A methionine sits in a loop of the human macrophage colony-stimulating factor 1 receptor, a greasy side chain in a site otherwise rich in arginines. Our target is the Ig-like C2-type domain that carries it, and our binder is a 68-residue helical minibinder. All structures and binding effects here are inferred by computation, not observed.

Target sequence: PWNVLAQEVVVFEDQDALLPCLLTDPVLEAGVSLVRVRGRPLMRHTNYSFSPWHGFTIHRAKFIQSQDYQCSALMGGRKVMSISIRLKVQK

Starting binder: MSILDEFVELAARELPDPEDLEYFRVDAAVFIEYPRERDPGLSDEEIREKMREFLRQYVAMVRRWYAQ

Here is the predicted structure of the unmutated complex.
């Protein structure tokens, strides 16, 4: 259920980083989460938000958050993940 | 040794997979910055208290992930 508009995002440190994974079905919004590759979890205090029309935004991204991410949604109780998006945060 | 390095060593006792430990380091580094930015007067011991709770929550999160 993911439409990924770009597989690489480059920002400067402390900028918001938009990871452009759009939901094809906005009703799935309640079950989305940002995860690491293979679905590995992010700690709850990671500061991000989601819009079905724009994707996940990591707020005030730090250099150390330069990693590969996937967008995850629940479909029928199963996690369905996007292709990965590489975030590069520059100092 | 920094507070972050101290807590990475503690996490290594609970998280045997090096990949989980590397991800802990990233999430902990981000977490430790927020209290200092919001309240620059926090003592090191107050930061350590927050990091102890963070560590407990992180280990529980990882264990739940492996259990599903």
């Amino acid at each position: 259920p993911w439409n990924v508009l770009a597989q690489e995002v480059v920002v400067f440190e402390d900028q918001d980083a938009l990871l452009p994974c759009l939901l094809t079905d906005p009703v799935l919004e309640a079950g989305v989460s940002l995860v690491r590759v293979r679905g590995r979890p992010l700690m709850r205090h990671t500061n991000y938000s989601f819009s079905p029309w724009h994707g996940f935004t990591i707020h005030r991204a730090k250099f150390i958050q330069s990693q590969d991410y996937q967008c995850s949604a629940l479909m029928g109780g199963r996690k369905v993940m996007s292709i990965s998006i590489r975030l590069k945060v520059q100092k | 040794m920094s507070i972050l390095d101290e807590f990475v060593e503690l996490a290594a006792r609970e998280l045997p997979d090096p990949e989980d430990l590397e991800y802990f380091r990233v999430d902990a580094a981000v977490f430790i910055e927020y209290p200092r930015e919001r309240d620059p007067g926090l003592s090191d011991e107050e930061i350590r208290e927050k990091m102890r709770e963070f560590l407990r929550q992180y280990v529980a999160m990882v264990r739940r992930w492996y259990a599903q």

The binder meets that methionine, Met43, and its surroundings with helices 2 and 3. Each mutant is made from the running best, initially the starting binder, and compared with it.

## Trp65Phe

The binder's Trp65, in helix 3, rests on the target's Gly39, Arg40 and Pro41 and hydrogen-bonds to the Gly39 backbone. Does binding survive Trp65Phe intact?

Yes, it is predicted to be about the same, and the running best stays. Phenylalanine loses the hydrogen bond but covers the same residues, suggesting that the packing matters more.

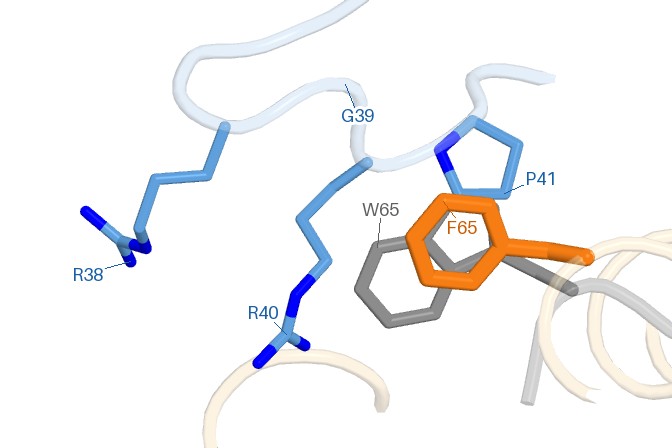
Trp65Phe, with the old side chain gray, the new one orange, and target Arg38, Gly39, Arg40 and Pro41 blue. Here and below, any dashes link polar atoms that lie close in one sampled model; the discussion ignores those that don't recur across predictions.

## Val26Glu, Val30Glu and Trp65Arg

In helix 2, Val26 touches the target's Ile64, Gln65 and Gln67, and Val30 touches Gln65. With both turned to glutamate and Trp65 to arginine, does the binder hold on as well as before?

No, it is predicted to hold on far less well, with no reliable placement on the target. Charging three hydrophobic contacts probably spoils their packing, though the blame cannot be divided here.

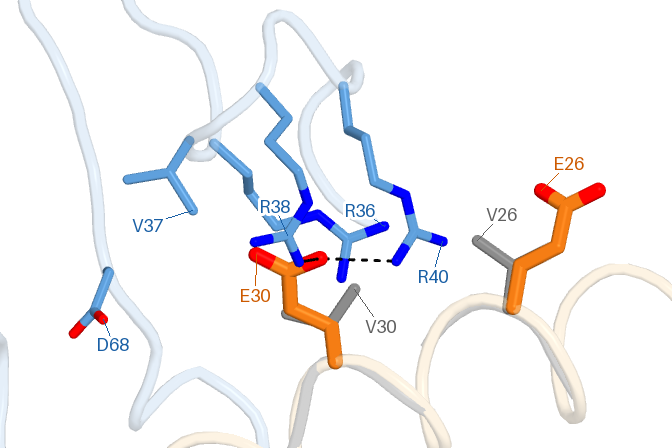
Val30Glu and Val26Glu, the old binder overlaid on the new pose, with target Arg36, Val37, Arg38, Arg40 and Asp68.

## Tyr34Ala, Gln57Asp and Met61Phe

In helix 3, Gln57 touches the target's Met43, and Met61 lies against Pro41, Leu42 and Met43. Tyr34, in helix 2, has no consistent partner. Do these mutations make a better binder?

No, a far worse one in the predictions, with no dependable pose. A rigid ring or a new charge beside the target's Met43 may be responsible.

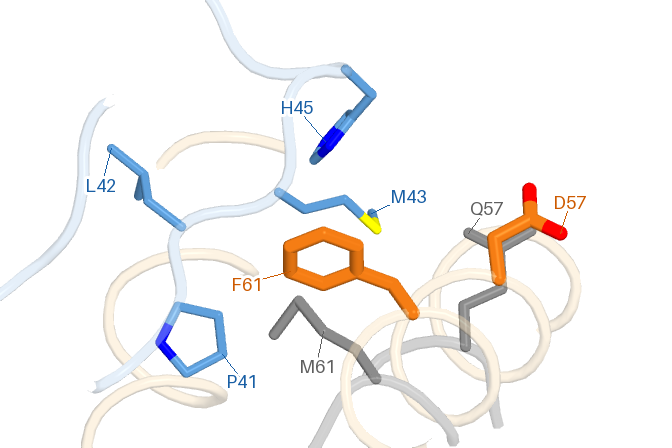
Met61Phe and Gln57Asp with target Pro41, Leu42, Met43 and His45.

## Tyr23Glu

The binder's Tyr23, in helix 2, lies against the target's Arg36, Arg40 and Gln67. Does binding survive Tyr23Glu intact?

No, predicted binding weakens sharply, and the pose becomes uncertain. Glutamate complements arginine's charge, but arginine's flat end also stacks well on aromatic rings, and that broad contact seems more valuable here.

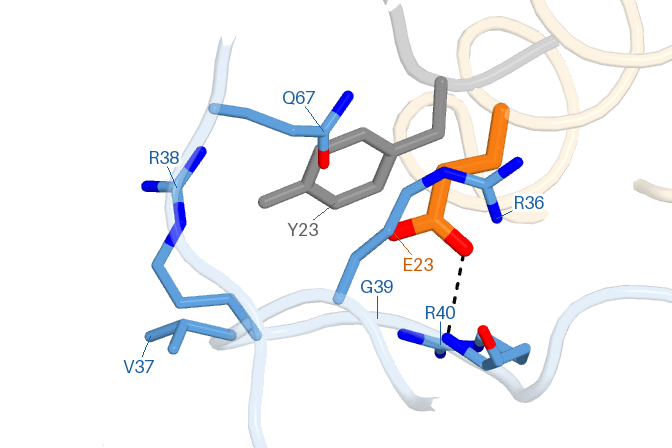
Tyr23Glu with target Arg36, Arg38, Arg40 and Gln67.

## Val30Glu

The binder's Val30 leans on the target's Gln65. With Val30Glu alone, does the mutant still hold on as well?

No, its computed grip is far weaker, and no clear pose emerges. This position may be too enclosed for a carboxylate, which is costly to strip of water.

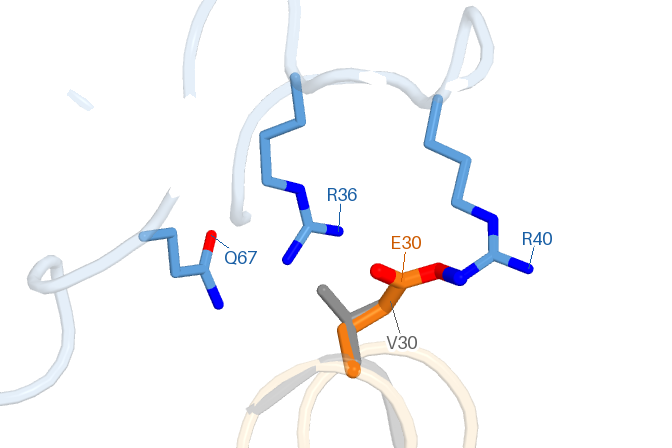
Val30Glu, the old binder overlaid on the new pose, with target Arg36, Arg40 and Gln67.

## Tyr58Phe

Tyr58, in helix 3, presses against the target's Met43. Does removing its hydroxyl with Tyr58Phe make a better binder?

Yes, predicted binding improves, and this becomes the running best. The ring still meets Met43, while the binder's Val26 loses touch with the target's Gln67. No new contact explains the gain, but a less polar ring may suit the methionine better.

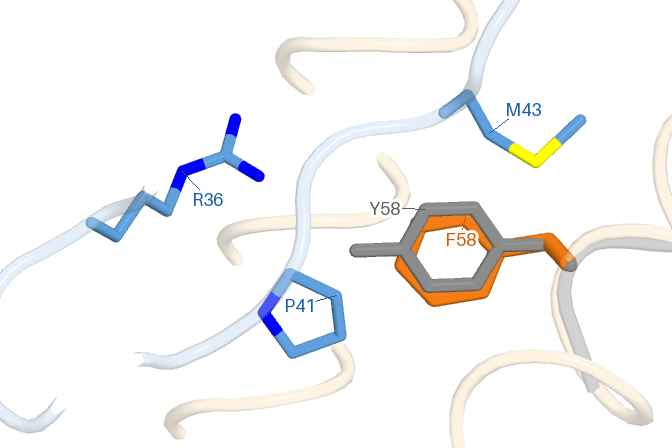
Tyr58Phe with target Arg36, Pro41 and Met43.

## Tyr34Leu

In the new running best, Tyr34 touches and hydrogen-bonds to the target's Asn47. Does binding survive Tyr34Leu intact?

Yes, modelled binding is about level, and the mutation is not kept. Leucine only grazes the target's His45 and Arg60, so the Asn47 bond looks dispensable. The binder's Arg38 now sits near the target's Arg60, positive against positive.

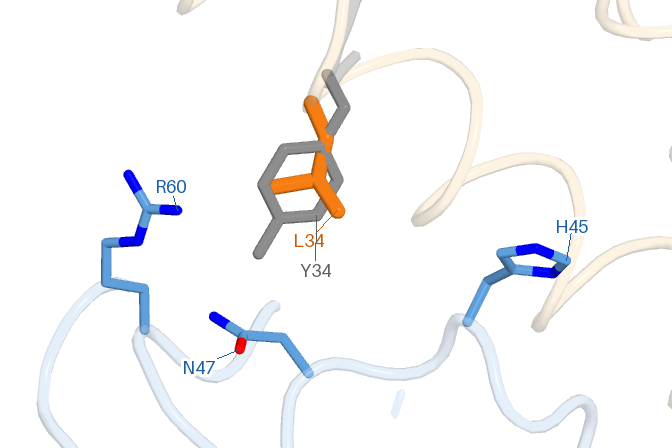
Tyr34Leu with target His45, Asn47 and Arg60.

## Val26Ile, Tyr34Leu and Arg38Asp

Val26 touches the target's Ile64 and Gln65, Tyr34 meets its Asn47, and the binder's Arg38, in helix 2, has no regular partner. Does this triple mutant hold on as well as before?

Yes, and it is predicted to hold even better, so all three mutations join the running best. Ile26 contacts the target's Ile64 and Gln67, Leu34 rests on its Arg60 and Lys62, and Asp38 forms a salt bridge with Arg60. The charge reversal is an appealing explanation, but better packing could also contribute.

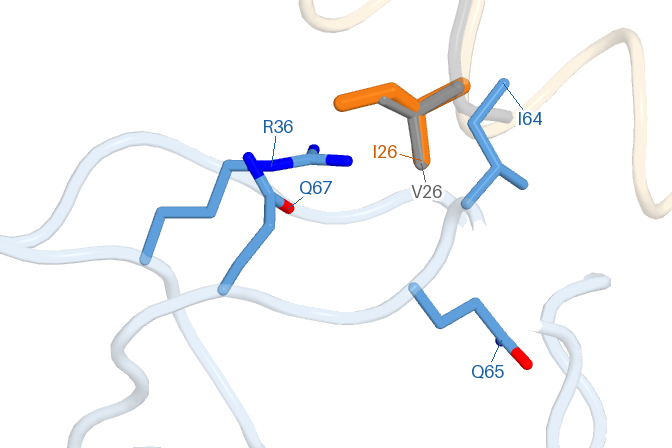
Val26Ile with target Arg36, Ile64, Gln65 and Gln67.

## Glu33Ala, Gln57Asp and Trp65Phe

Glu33, in helix 2, pairs with the target's Lys62 but lies near its Glu13. Gln57 touches the target's Met43 and hydrogen-bonds to His45, while Trp65 covers the loop at Gly39. Does changing all three make a better binder?

No, predicted binding is little different, and the running best stands. The salt bridge and hydrogen bonds go, but Asp57 and Phe65 preserve the packing. Since Gln57Asp is tolerated here, it is a less likely cause of the earlier loss with Tyr34Ala and Met61Phe.

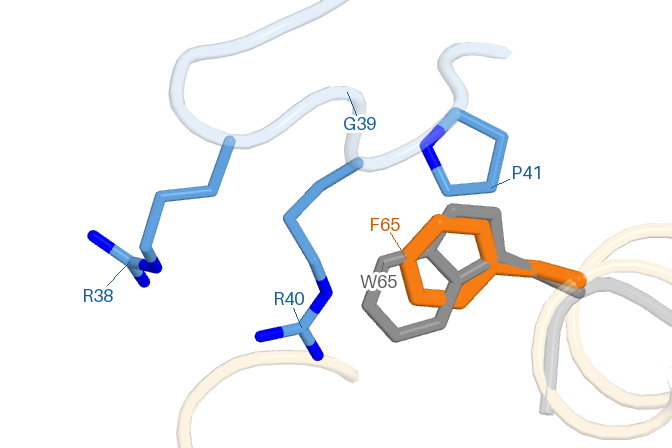
Trp65Phe with target Arg38, Gly39, Arg40 and Pro41.

## Trp65Phe in a new background

The running best still has Trp65 hydrogen-bonded to the target's Gly39 backbone. Does binding survive Trp65Phe alone here?

Yes, it is computed to be essentially intact, and tryptophan stays. Phenylalanine again covers the target's Gly39, Arg40 and Pro41, so the smaller ring appears sufficient.

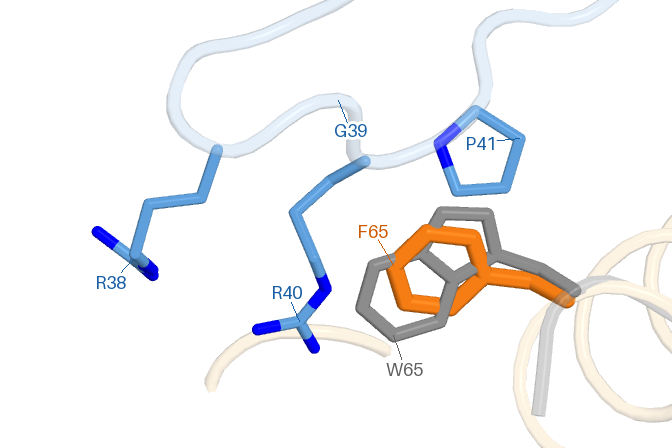
Trp65Phe beside the target stretch from Arg38 to Pro41.

## Leu34Tyr, Trp65Phe and Tyr66Arg

Leu34 touches the target's Arg60 and Lys62. In helix 3, Trp65 rests on the target's Arg40 loop, and Tyr66 hydrogen-bonds to that arginine. With all three mutated, does the binder hold on as well?

No, it is expected to hold on far less well. Tyr34 reaches the target's Asn47, Arg60 and His59 backbone, and Phe65 keeps its packing, but Arg66 puts a positive charge beside Arg40. Repulsion is the likeliest cause, since the swaps at 34 and 65 matter little in earlier single mutants.

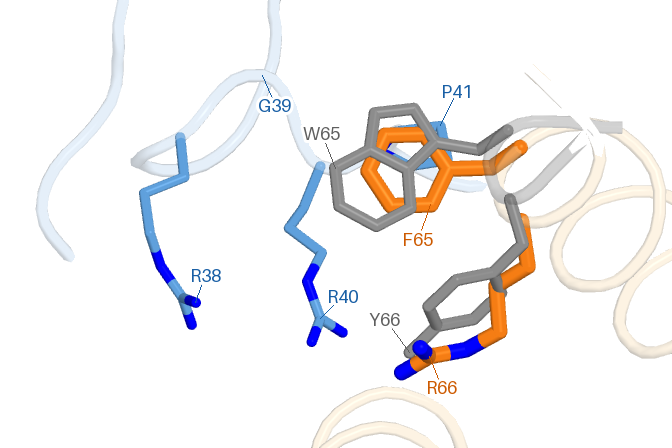
Trp65Phe and Tyr66Arg with target Arg38, Gly39, Arg40 and Pro41.

## Glu33Ala

The binder's Glu33 has both a salt bridge to the target's Lys62 and a like-charged neighbour in its Glu13. Does Glu33Ala alone make a better binder?

Yes, a slightly better one by prediction, and it becomes the running best. Alanine merely brushes Lys62. Relief from Glu13 may just outweigh the lost bridge, and alanine also favors a helix.

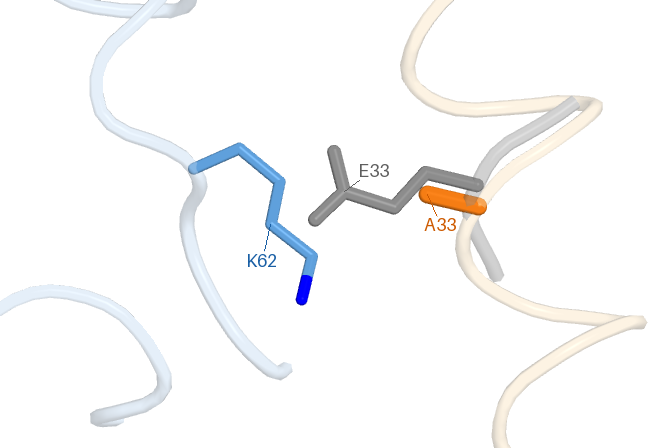
Glu33Ala with target Lys62.

## Tyr23Leu, Ile26Ser and Asp38Ser

Tyr23 lies on the target's Arg36, Arg40 and Gln67, Ile26 on its Ile64 and Gln67, and Asp38 pairs with its Arg60. Does binding survive these three mutations intact?

No, predicted binding falls steeply, leaving no trustworthy pose. An aromatic ring, a hydrophobic contact and a negative charge disappear together, and any of them could matter.

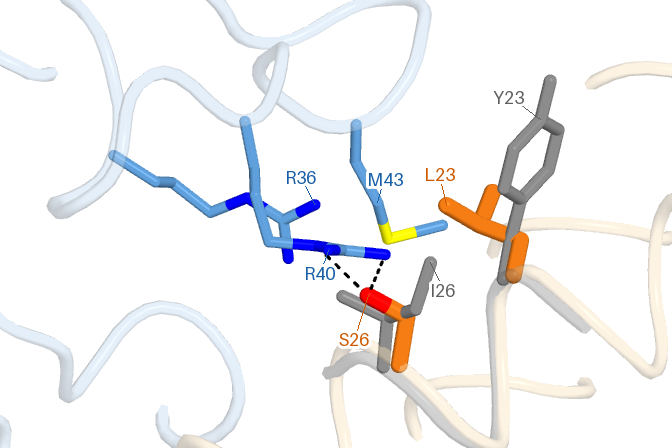
Ile26Ser and Tyr23Leu, the old binder overlaid on the new pose, with target Arg36, Arg40 and Met43.

## Trp65Arg

The binder's Trp65 sits on the target's Arg40 and Pro41 and bonds to the Gly39 backbone. Does the Trp65Arg mutant still hold on as well?

No, its modelled hold is far weaker and its placement unclear. Given that phenylalanine is tolerated, the likely trouble is trading an aromatic face for a positive charge next to Arg40.

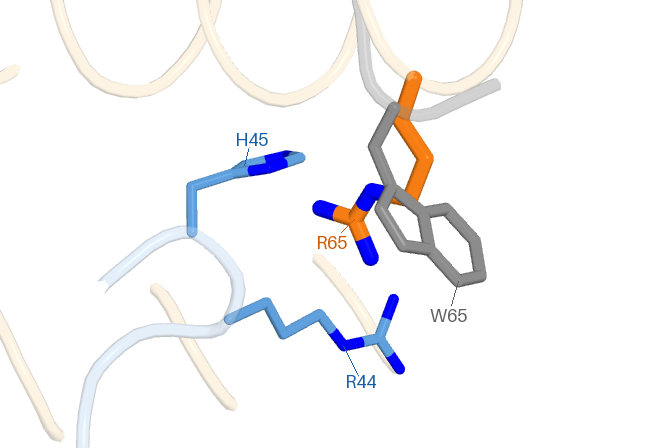
Trp65Arg, the old binder overlaid on the new pose, with target Arg44 and His45.

## Ile26Ala, Asp44Glu and Met61Phe

Ile26 meets the target's Ile64 and Gln67, and Met61 spans its Pro41 to Met43. The binder's Asp44, in helix 3, makes no lasting contact. Does this combination make a better binder?

No, a much worse one is predicted, without a settled pose. Alanine may leave a gap, or phenylalanine may crowd the loop where flexible methionine fits. Neither mutation is tested alone.

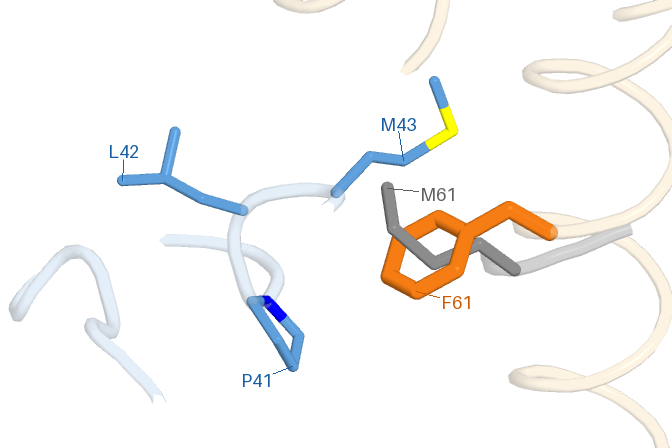
Met61Phe with target Pro41, Leu42 and Met43.

## Asp27Asn

Asp27, in helix 2, forms a salt bridge with the target's Arg36, touches Met43 and hydrogen-bonds to its backbone. Does binding survive Asp27Asn intact?

No, computed binding weakens greatly, and the binder cannot be placed with confidence. Asparagine is nearly the same size but neutral, and swaps an acceptor oxygen for a donor group, so the carboxylate itself appears essential.

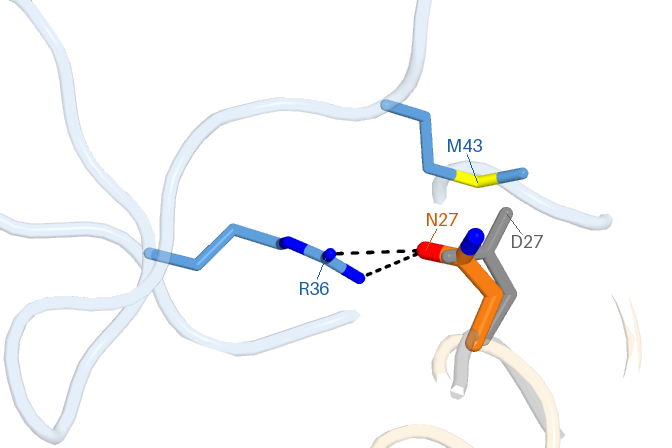
Asp27Asn, the old binder overlaid on the new pose, with target Arg36 and Met43.

## Tyr23Asp, Leu34Tyr and Met61Tyr

Tyr23 contacts the target's Arg36, Arg40 and Gln67, Leu34 its Arg60, and Met61 its Pro41 to Met43. Does this mutant hold on as well as before?

No, it is predicted to hold on far less well, despite attractive new contacts. Asp23 forms salt bridges with the target's Arg36 and Arg40, Tyr34 bonds to its backbone at His59 and Arg60, and Tyr61 does so at Pro41. However, the binder's Asp27 loses Met43, and its Glu19 loses Arg40. The new bonds apparently cannot repay those losses and the missing ring at 23.

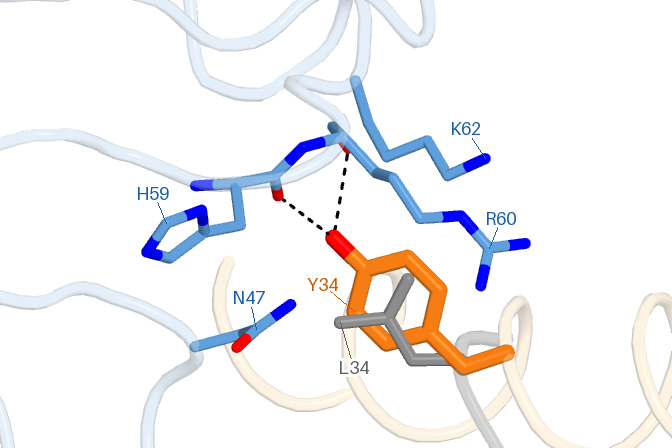
Leu34Tyr with target Asn47, His59, Arg60 and Lys62.

## Asp17Tyr, Phe31Glu and Asp38His

Asp17, in a binder loop, just grazes the target's Arg40. In helix 2, Phe31 rests on the target's His45 and Asp38 pairs with its Arg60. Do these mutations make a better binder?

No, predicted binding is far worse, with no convincing pose. Losing the ring against His45 or the bridge to Arg60 could explain it, but the effects cannot be separated.

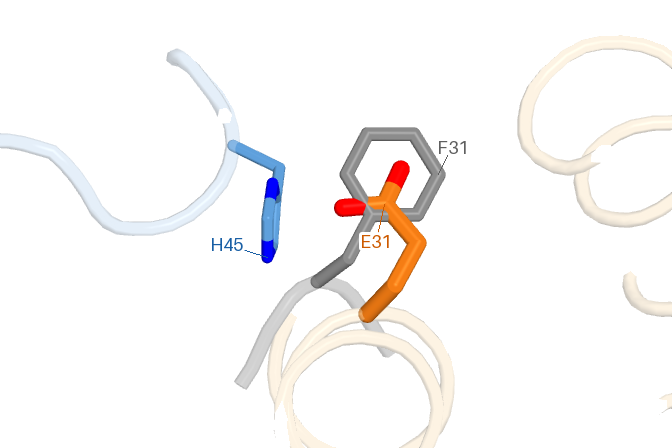
Phe31Glu with target His45.

## Arg25Tyr, Ile26Arg and Glu37Trp

Along helix 2, Arg25 skims the target's Ile64, Ile26 sits on its Ile64 and Gln67, and Glu37 bridges its Arg60 and Lys62, close to Asp14. Does binding survive these mutations intact?

No, it is expected to weaken severely, and the pose is unresolved. Plausibly, a charge at 26 disrupts hydrophobic packing while tryptophan at 37 forfeits the salt bridges.

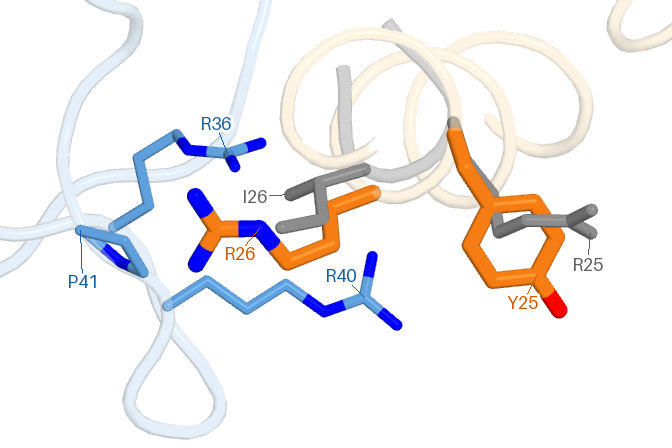
Ile26Arg and Arg25Tyr, the old binder overlaid on the new pose, with target Arg36, Arg40 and Pro41.

## What this target wants

The best design overall carries Val26Ile, Glu33Ala, Tyr34Leu, Arg38Asp and Tyr58Phe. It is predicted to bind far better than the start, with a confidently modelled interface.

Final binder: MSILDEFVELAARELPDPEDLEYFRIDAAVFIALPREDDPGLSDEEIREKMREFLRQFVAMVRRWYAQ

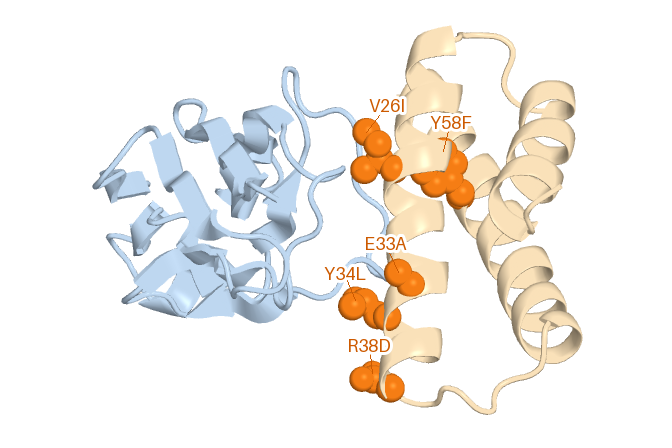
The final complex, with the target pale blue, the binder pale orange, and side chains that differ from the start as orange spheres.

The predictions favor a hydrophobic cradle for the target's Met43, built from the binder's Phe54, Phe58 and Met61. Beside it, Asp27 links the target's Arg36 and Met43 backbone, and even asparagine is a poor substitute. They also favor aromatic rings against the target's Arg40: tyrosine at binder position 23, and tryptophan or phenylalanine at 65.

Along helix 2, the preferred design has nonpolar side chains at 26, 30 and 31. Its acids face the target's positive charges, with Glu19 and Asp20 at Arg40, Glu37 at Arg60 and Lys62, and Asp38 at Arg60, though none of these is tested alone.

The predictions argue against glutamate at binder positions 23 and 30, and against arginine at 65 and probably 66. Rings at 61 are suspect, but appear only alongside other mutations. On this arginine-rich site, the favored binder adds negative charge where a partner awaits it, without giving up aromatic or hydrophobic packing to do so.